Designing a nanobody against an ABM domain-containing protein

An arginine on a helix of the target, an ABM domain-containing protein, is the landmark of this site. Its side chain offers both a charged tip and a long aliphatic stem, and the starting nanobody surrounds it with tyrosine, leucine and isoleucine.

Target sequence: MFVRTTYATGDPAKLDQAVQALTGEGREQLTKEPGYRGAGLFVDREVGKLLTGTWWQDEEALRASADRMGELRARVLSGFAATMTVDNWEAAVVSRPESVGEDARFRLTRLEFAPTDADALVDAFENGVLPKLRTMRGFLGGTLFLDRTAGRGTVGAVYADRDSLAASRGPVAGVRGEAASKARATVRSVEEFEVVMIDARPPS

Starting nanobody: QVQLQESGGGLVQAGGSLRLSCAVSGITSPIKYAYWYRQAPGKQRELVAIIASKGTANYADSAKGRFTISRDNTKNTVYLQMDNLKPEDTAVYYCNADIDFWPYWGQGTQVTVSS

In silico complex, binder last:
């Protein structure tokens, strides 16, 4: 399973137009792409931040979609985005939520690590972090994405509501610090978002 | 296709033990995470235990010290050993597994603990 993320910042007043286009024509075009397996859309409406993730069956499907998705992205986000970063990832660990309510929240953690430490990071997250997070109130699901060559990663975590996200900040900071130290990884950023949409397609 | 079949539920006296099993069939990819959930009448479904692919487990506070999740990857089977059972453990217990990036659910097995 492979993922493309788009992280964009822009004028908060223009964010809702971008969201409507992504959930309308963007989603319509995306769901027709060969190898499409799912998507997520996350926003910070106060700051004007937007994060998308698109899930692909394999690396070939991810690569094959790049040009059409790039054209769609430019058309849909050009009115909003002052900055934009597109990254490709391997989905190394996934605990997908069964359902996500209207009030769901998301935390994104960005990591850096030496490429030779990638397996230790995967092990620390899969066997340490995620089992602990799963027992926290309101935790719905989480992921670890890696770029093994560049030594970069992201942790995504979905919570049922604002209060669950807020309550998790202290305990998760402790778990994150211990796991990162053990895996010799550096935490570069932690950001929180509203969940606009999480869409998933079951295996055929 | 993918099927999760729970077994081992039933009626037991308080202080007793039960062992739940979840047989997973129809898979072409290994089980990543496996879980036990439970739902008592009128309550929301709650996590009881999680086990990762390498056998690392974690538990909800209500289960710690009394319940043990385990797995047999050669049989694609997940277990929940429940000891020192209490009436408040009465619920339908559900197996859940992440396979090929997708969560699958069993039908549930009833556990009833009498005083």
């Amino acid at each position: 399973m492979f993922v493309r993320t788009t992280y964009a910042t822009g004028d908060p007043a223009k964010l809702d137009q971008a969201v409507q286009a992504l959930t309308g024509e963007g989603r319509e075009q995306l769901t027709k792409e060969p190898g499409y397996r799912g998507a997520g859309l996350f926003v910070d409406r106060e700051v004007g931040k937007l994060l998308t993730g698109t899930w692909w069956q394999d690396e070939e499907a991810l690569r094959a979609s790049a040009d059409r998705m790039g054209e769609l992205r430019a058309r849909v986000l050009s009115g909003f985005a002052a900055t934009m970063t597109v990254d490709n990832w391997e989905a190394a660990v996934v605990s997908r939520p069964e359902s996500v309510g209207e009030d769901a929240r998301f935390r994104l953690t960005r990591l850096e690590f030496a490429p030779t430490d990638a397996d230790a990071l995967v092990d620390a997250f899969e066997n340490g972090v995620l089992p602990k997070l799963r027992t926290m109130r309101g935790f719905l699901g989480g992921t670890l994405f890696l770029d093994r060559t560049a030594g970069r990663g992201t942790v995504g975590a979905v919570y049922a509501d604002r209060d669950s996200l807020a309550a998790s900040r202290g305990p998760v900071a402790g778990v994150r610090g211990e796991a990162a130290s053990k895996a010799r990884a550096t935490v570069r950023s932690v950001e929180e978002f509203e969940v606009v949409m999480i869409d998933a397609r079951p295996p055929s | 296709q993918v099927q999760l079949q729970e077994s081992g539920g039933g009626l037991v006296q308080a202080g007793g033990s039960l062992r739940l099993s979840c047989a997973v069939s129809g898979i072409t990819s290994p089980i990543k995470y496996a879980y036990w959930y439970r739902q008592a009448p009128g309550k929301q479904r709650e996590l009881v235990a999680i086990i990762a692919s390498k056998g690392t487990a974690n538990y909800a506070d209500s289960a710690k010290g009394r319940f043990t999740i385990s797995r047999d990857n050669t049989k694609n089977t997940v277990y929940l050993q429940m000891d020192n059972l209490k009436p408040e453990d009465t619920a339908v217990y559900y197996c859940n597994a992440d396979i090929d990036f997708w969560p699958y659910w069993g039908q549930g097995t009833q556990v009833t603990v009498s005083s």

All structures and binding changes described here are computed predictions, unconfirmed by measurement. Numbering is sequential along each chain and follows no antibody scheme.

The arginine is target R134. At the start, the binder's CDR1 and CDR2 cover the helical surface around it, including target E126, N127, L130 and P131, while CDR3 reaches target M1, V94, R96 and the stretch from A200 to P203. Every change is made in the binder, and each design is compared with its parent, the best design so far.

1. Y35->Q with K54->D is predicted to improve binding. Q35 stays against target R134 and hydrogen-bonds to it, giving up tyrosine's bond to target S95. D54 still touches target N127 but loses lysine's salt bridge to target D123. Binder S53 also loses its hydrogen bond to target E126, and binder T56 and N58 lose some packing. These contacts, mostly losses, do not explain the gain. This design becomes the parent.

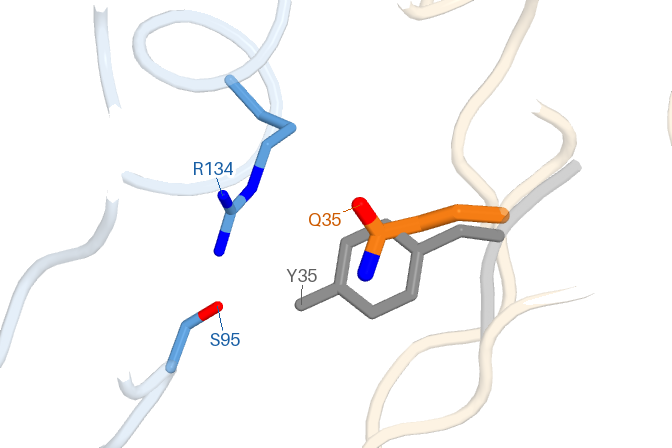
Y35->Q beside target S95 and R134, with the old side chain in gray, the new one in orange and target residues in blue. Each close-up shows one of several predicted models, with close polar atoms joined by dashes; the description keeps to bonds found in a majority of the models.

2. Y33->F, Q35->Y and N58->G together rank better. Lacking a hydroxyl, F33 cannot bond to the backbone of target E126, but it stays against E126 and L130 and trades target P131 for V93. Y35 recovers its bond to target S95, while G58 only grazes the target. Binder S53 and T56 regain their lost contacts, and binder W105 loses a hydrogen bond to target E98. No single change can be credited, and all three are carried forward.

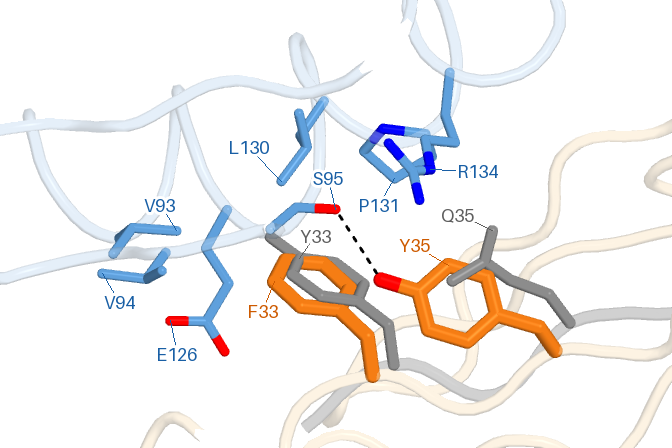
Y33->F and Q35->Y among target V93, S95, E126, L130, P131 and R134.

3. K32->S, D98->N and W102->Y are expected to reduce affinity sharply. In the parent, K32 forms a salt bridge with target E126, D98 makes little contact, and W102 lies across target R96 and A200 to P203. The variant cannot be placed reliably on the target. Losing the charge pair or shrinking the aromatic ring could each be responsible.

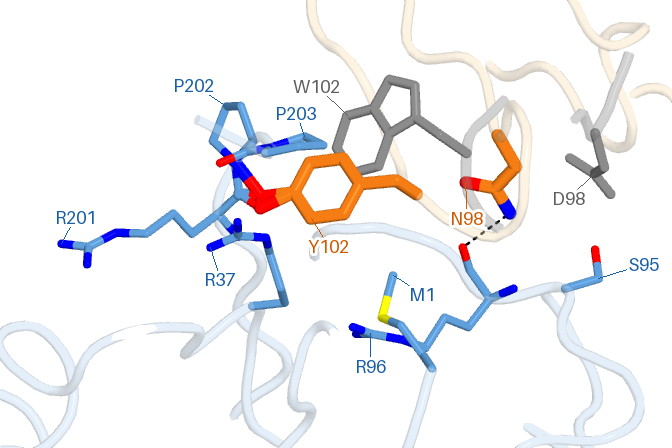
W102->Y and D98->N near target S95, R96 and R201 to P203.

4. T56->I, Y59->N and W102->I rank far worse. Isoleucine lacks the hydroxyl that lets T56 bond to the backbone of target N127, and at binder position 102 it replaces a broad, flat ring with a small branched group. Y59 only brushes target T135. No trustworthy complex emerges, so the new contacts are unknown.

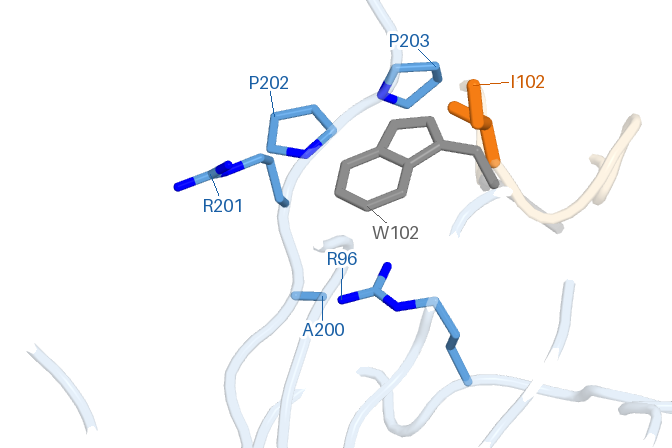
W102->I laid onto the parent's pose, with target R96 and A200 to P203.

5. T56->Y with P103->D is predicted to impair binding severely. The parent's T56 sits against target N127, and its P103 against target R96. The variant's binding mode is uncertain, but tyrosine may crowd the helix, and removing proline may loosen CDR3.

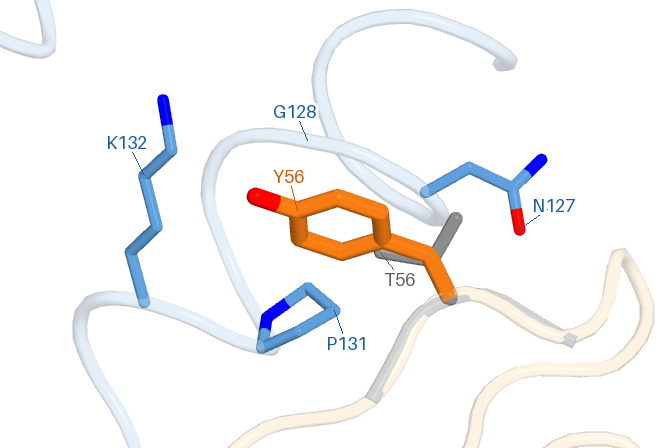
T56->Y laid onto the parent's pose, beside target N127, G128, P131 and K132.

6. For Y59->N with W102->L, the predicted effect is strongly negative. Again the binder finds no dependable position. Leucine is hydrophobic, but it probably cannot cover target R96 and A200 to P203 as tryptophan does. Every design replacing W102 has fared badly, although each carries other changes, and N59 may share the blame here.

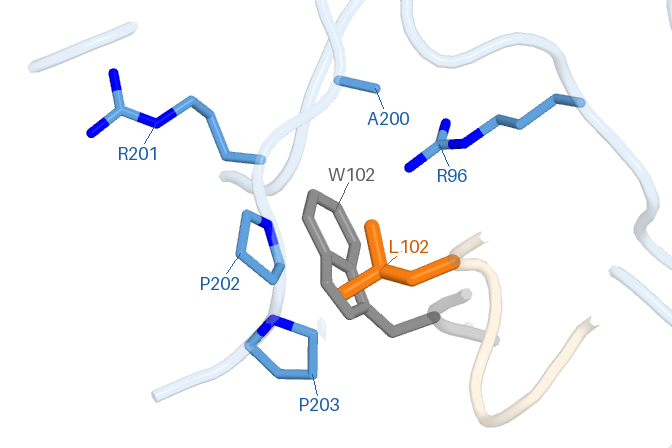
W102->L facing target R96 and A200 to P203.

7. F101->M alone is predicted to diminish binding. Methionine touches the same target residues, M1, A91 and V94, and even adds a backbone hydrogen bond to target R96. Contacts alone therefore do not explain the loss. A rigid ring may fill this nonpolar patch better than a flexible chain.

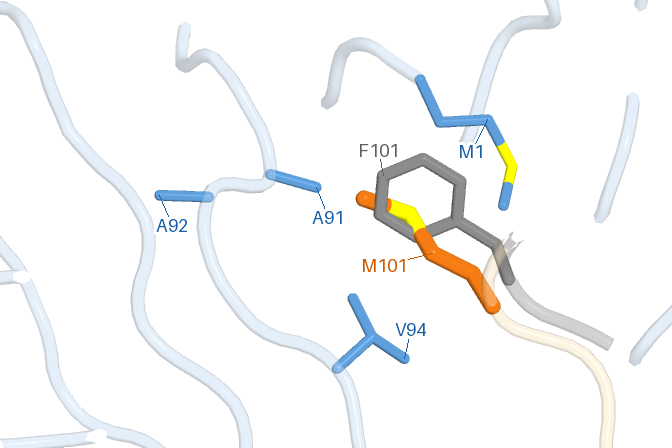
F101->M against target M1, A91, A92 and V94.

8. Y59->L is expected to enhance affinity greatly. Where tyrosine hardly reaches target T135, L59 makes a backbone hydrogen bond to it, and binder F33 gains contact with target S95. A leucine side chain cannot hydrogen-bond, so the benefit is probably indirect, perhaps letting the end of CDR2 settle closer. This design is the new parent.

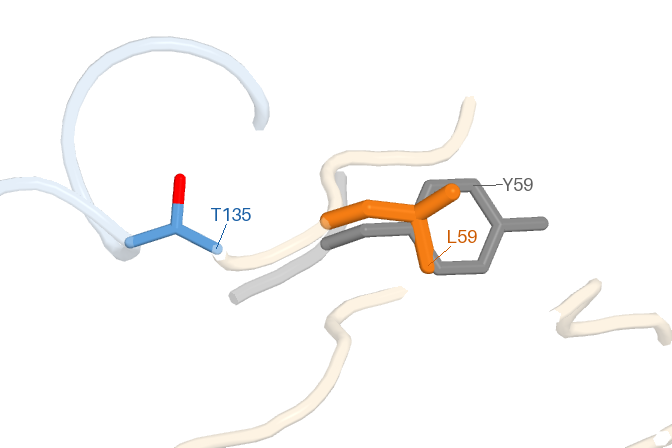
Y59->L next to target T135.

9. F33->M, S53->T and D54->Y rank far worse. In the parent, F33 spans target V93, S95, E126 and L130, S53 bonds to target E126, and D54 rests on target N127 near the like charge of D123. The variant yields no reliable structure with the target. The lost ring and the added bulk in CDR2 are both plausible causes.

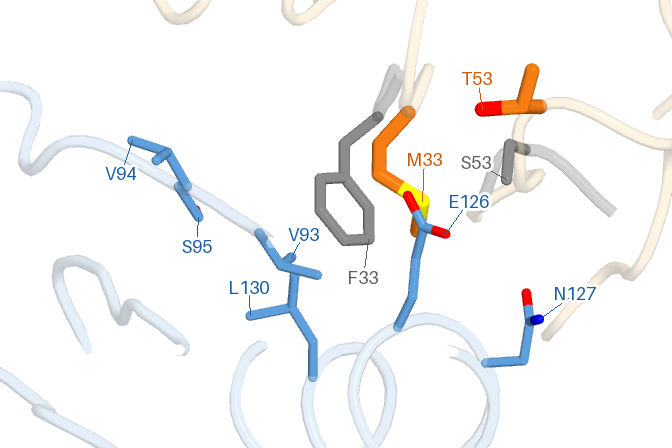
F33->M and S53->T with target V93 to S95, E126, N127 and L130.

10. The predicted effect of A57->W is negative. Alanine only skims target P131, and tryptophan does no more. The larger side chain thus buys no new packing, though the contacts do not show why it should cost anything.

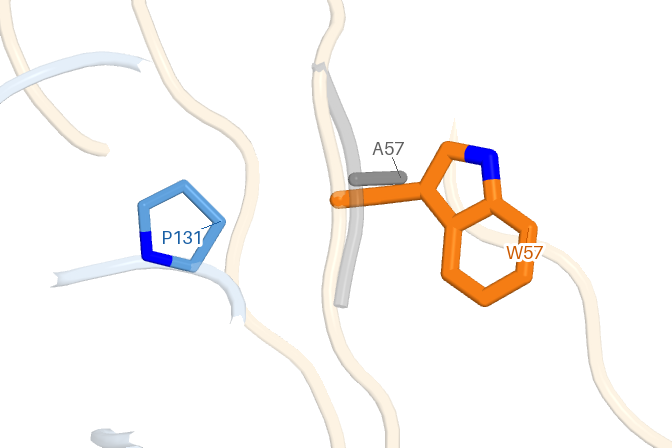
A57->W near target P131.

11. Y35->W with D54->H is predicted to diminish binding greatly. Y35 lies against target R134 while its hydroxyl bonds to target S95, and tryptophan is bulkier and lacks that hydroxyl. H54 removes a negative charge near target D123, but any relief is not enough. With the variant's placement unresolved, the two effects cannot be separated.

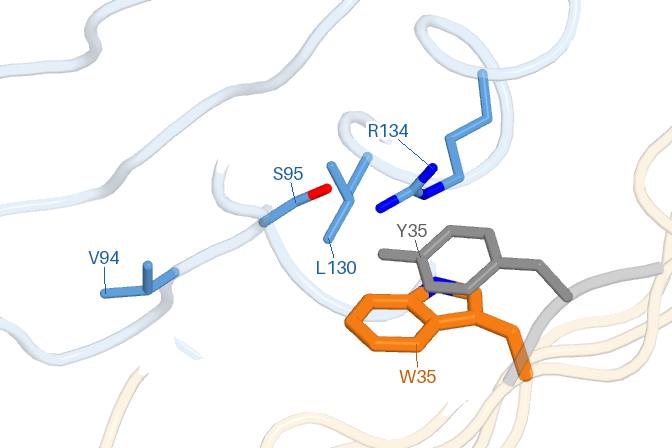
Y35->W among target V94, S95, L130 and R134.

12. A52->H by itself is expected to reduce affinity steeply. The methyl group of A52 fits against target N127, whereas the histidine variant has no convincing bound arrangement. The likely reading is that CDR2 runs too close to the helix here to admit a ring.

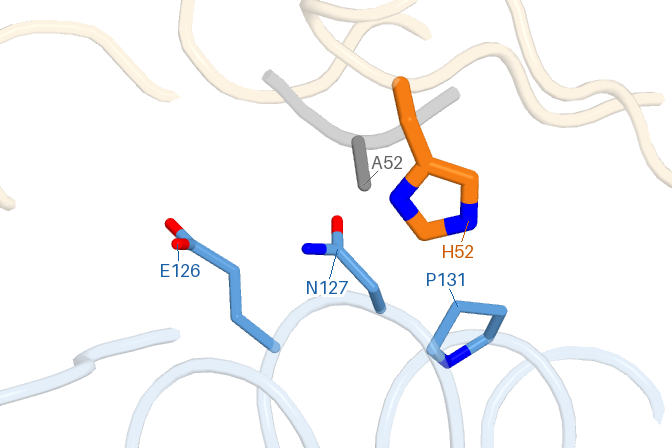
A52->H beside target E126, N127 and P131.

13. F101->V with Y104->I ranks far worse. F101 covers target M1, A91 and V94, while Y104 is at the fringe, near target P203. The new contacts cannot be modelled with confidence. Valine may be too short for the patch, which would fit the preference for phenylalanine in design 7, but I104 could also contribute.

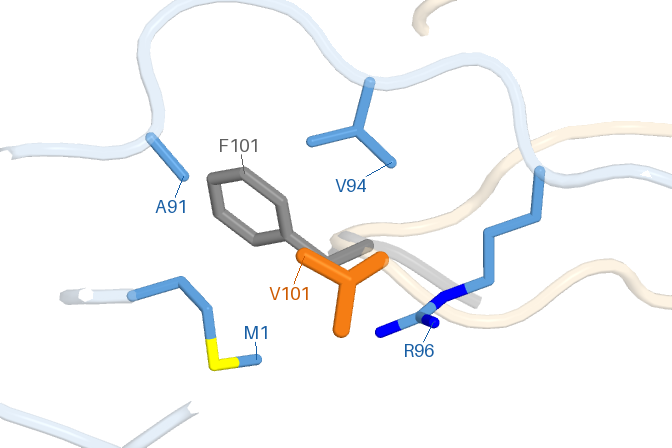
F101->V laid onto the parent's pose, with target M1, A91, V94 and R96.

14. D54->Y with Y104->W is predicted to impair binding greatly. Y54 removes the like-charge pairing with target D123 but nearly loses touch with target N127, while W104 gains packing against target P203. The N127 contact may be worth more than these gains, or either large ring may be hard to accommodate.

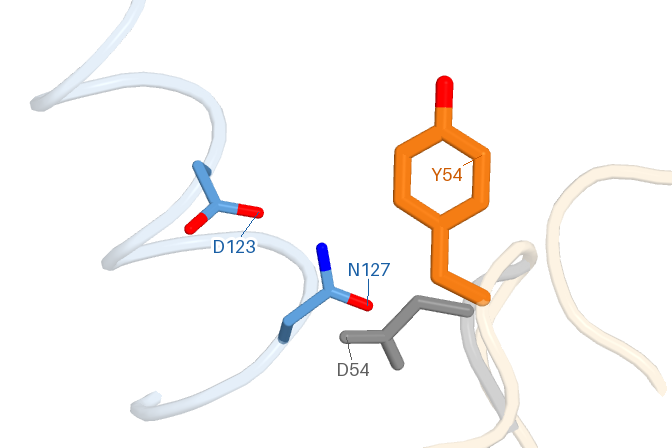
D54->Y near target D123 and N127.

15. F33->L, D54->K and P103->D together rank worse. K54 restores the salt bridge to target D123 and adds a backbone hydrogen bond to target N127, and D103 forms a salt bridge with target R96. Binder R45, A52 and S53 gain contacts too, but L33 no longer reaches target V93. Losing the aromatic ring or proline's rigidity may outweigh the new charge pairs, which often contribute little when exposed to water.

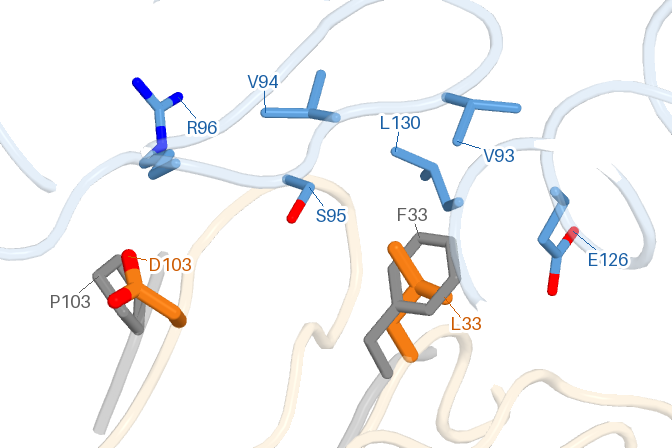
F33->L and P103->D with target V93 to R96, E126 and L130.

16. For T56->K, the predicted effect is large and negative. Threonine touches both N127 and P131 of the target, whereas lysine keeps only N127, and binder P103 comes away from target R96. A long, charged side chain seems to fit this helical face poorly and may shift the binder as a whole.

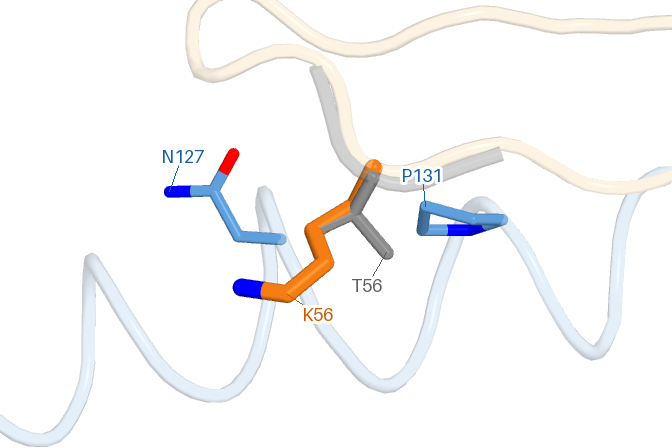
T56->K beside target N127 and P131.

17. S53->G is expected to reduce affinity markedly. Serine hydrogen-bonds to target E126, and the glycine variant cannot be positioned with any certainty. Design 1 ranks better despite losing that same bond, so the flexibility glycine adds to CDR2 may matter alongside the missing hydroxyl.

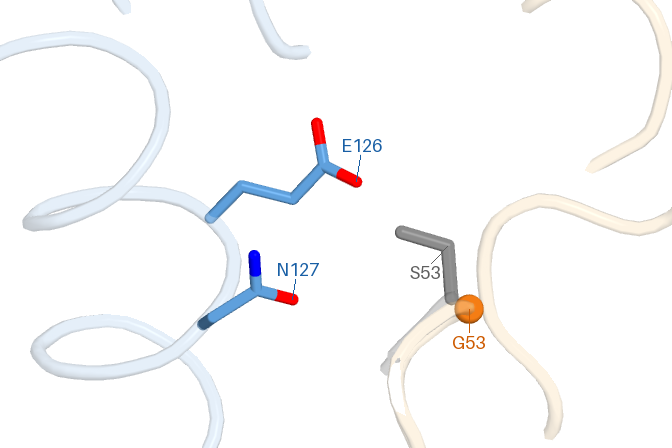
S53->G laid onto the parent's pose, with target E126 and N127.

The best design overall is design 8, which differs from the start by Y33->F, K54->D, N58->G and Y59->L. It ranks far better than the starting nanobody, and its interface is predicted with confidence.

Final nanobody: QVQLQESGGGLVQAGGSLRLSCAVSGITSPIKFAYWYRQAPGKQRELVAIIASDGTAGLADSAKGRFTISRDNTKNTVYLQMDNLKPEDTAVYYCNADIDFWPYWGQGTQVTVSS

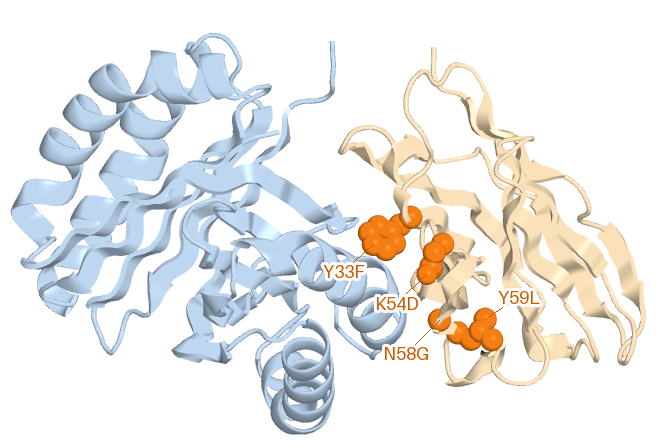
The whole final complex, with the target in pale blue, the binder in pale orange and the side chains that differ from the start as orange spheres.

Against this target, the predictions favor a binder with aromatic side chains at the center of the interface. Binder F33 bridges target V93 and L130, and binder Y35 leans on target R134 while bonding to S95. In CDR3, F101 covers target M1, A91 and V94, and W102 covers target A200 to P203. Of these aromatics, only F101 is tested in isolation. The framework contributes as well, with Y37 hydrogen-bonding to target R134 and L47 lying against it, while binder K32 and R45 pair with target E126 and E98, respectively.

Along the target's helix, the predictions favor compact CDR2 residues: alanine at 52, serine at 53 for its bond to target E126, and threonine at 56. Leucine at binder position 59 is the only change predicted to boost binding on its own. Binder D54 and G58 arrive alongside other changes, so their individual value is uncertain, especially with D54 close to the like charge of target D123. The predictions disfavor adding bulk at binder positions 52, 56 and 57, placing glycine at 53, and trading the central rings for aliphatic side chains, even in a design that gains salt bridges elsewhere.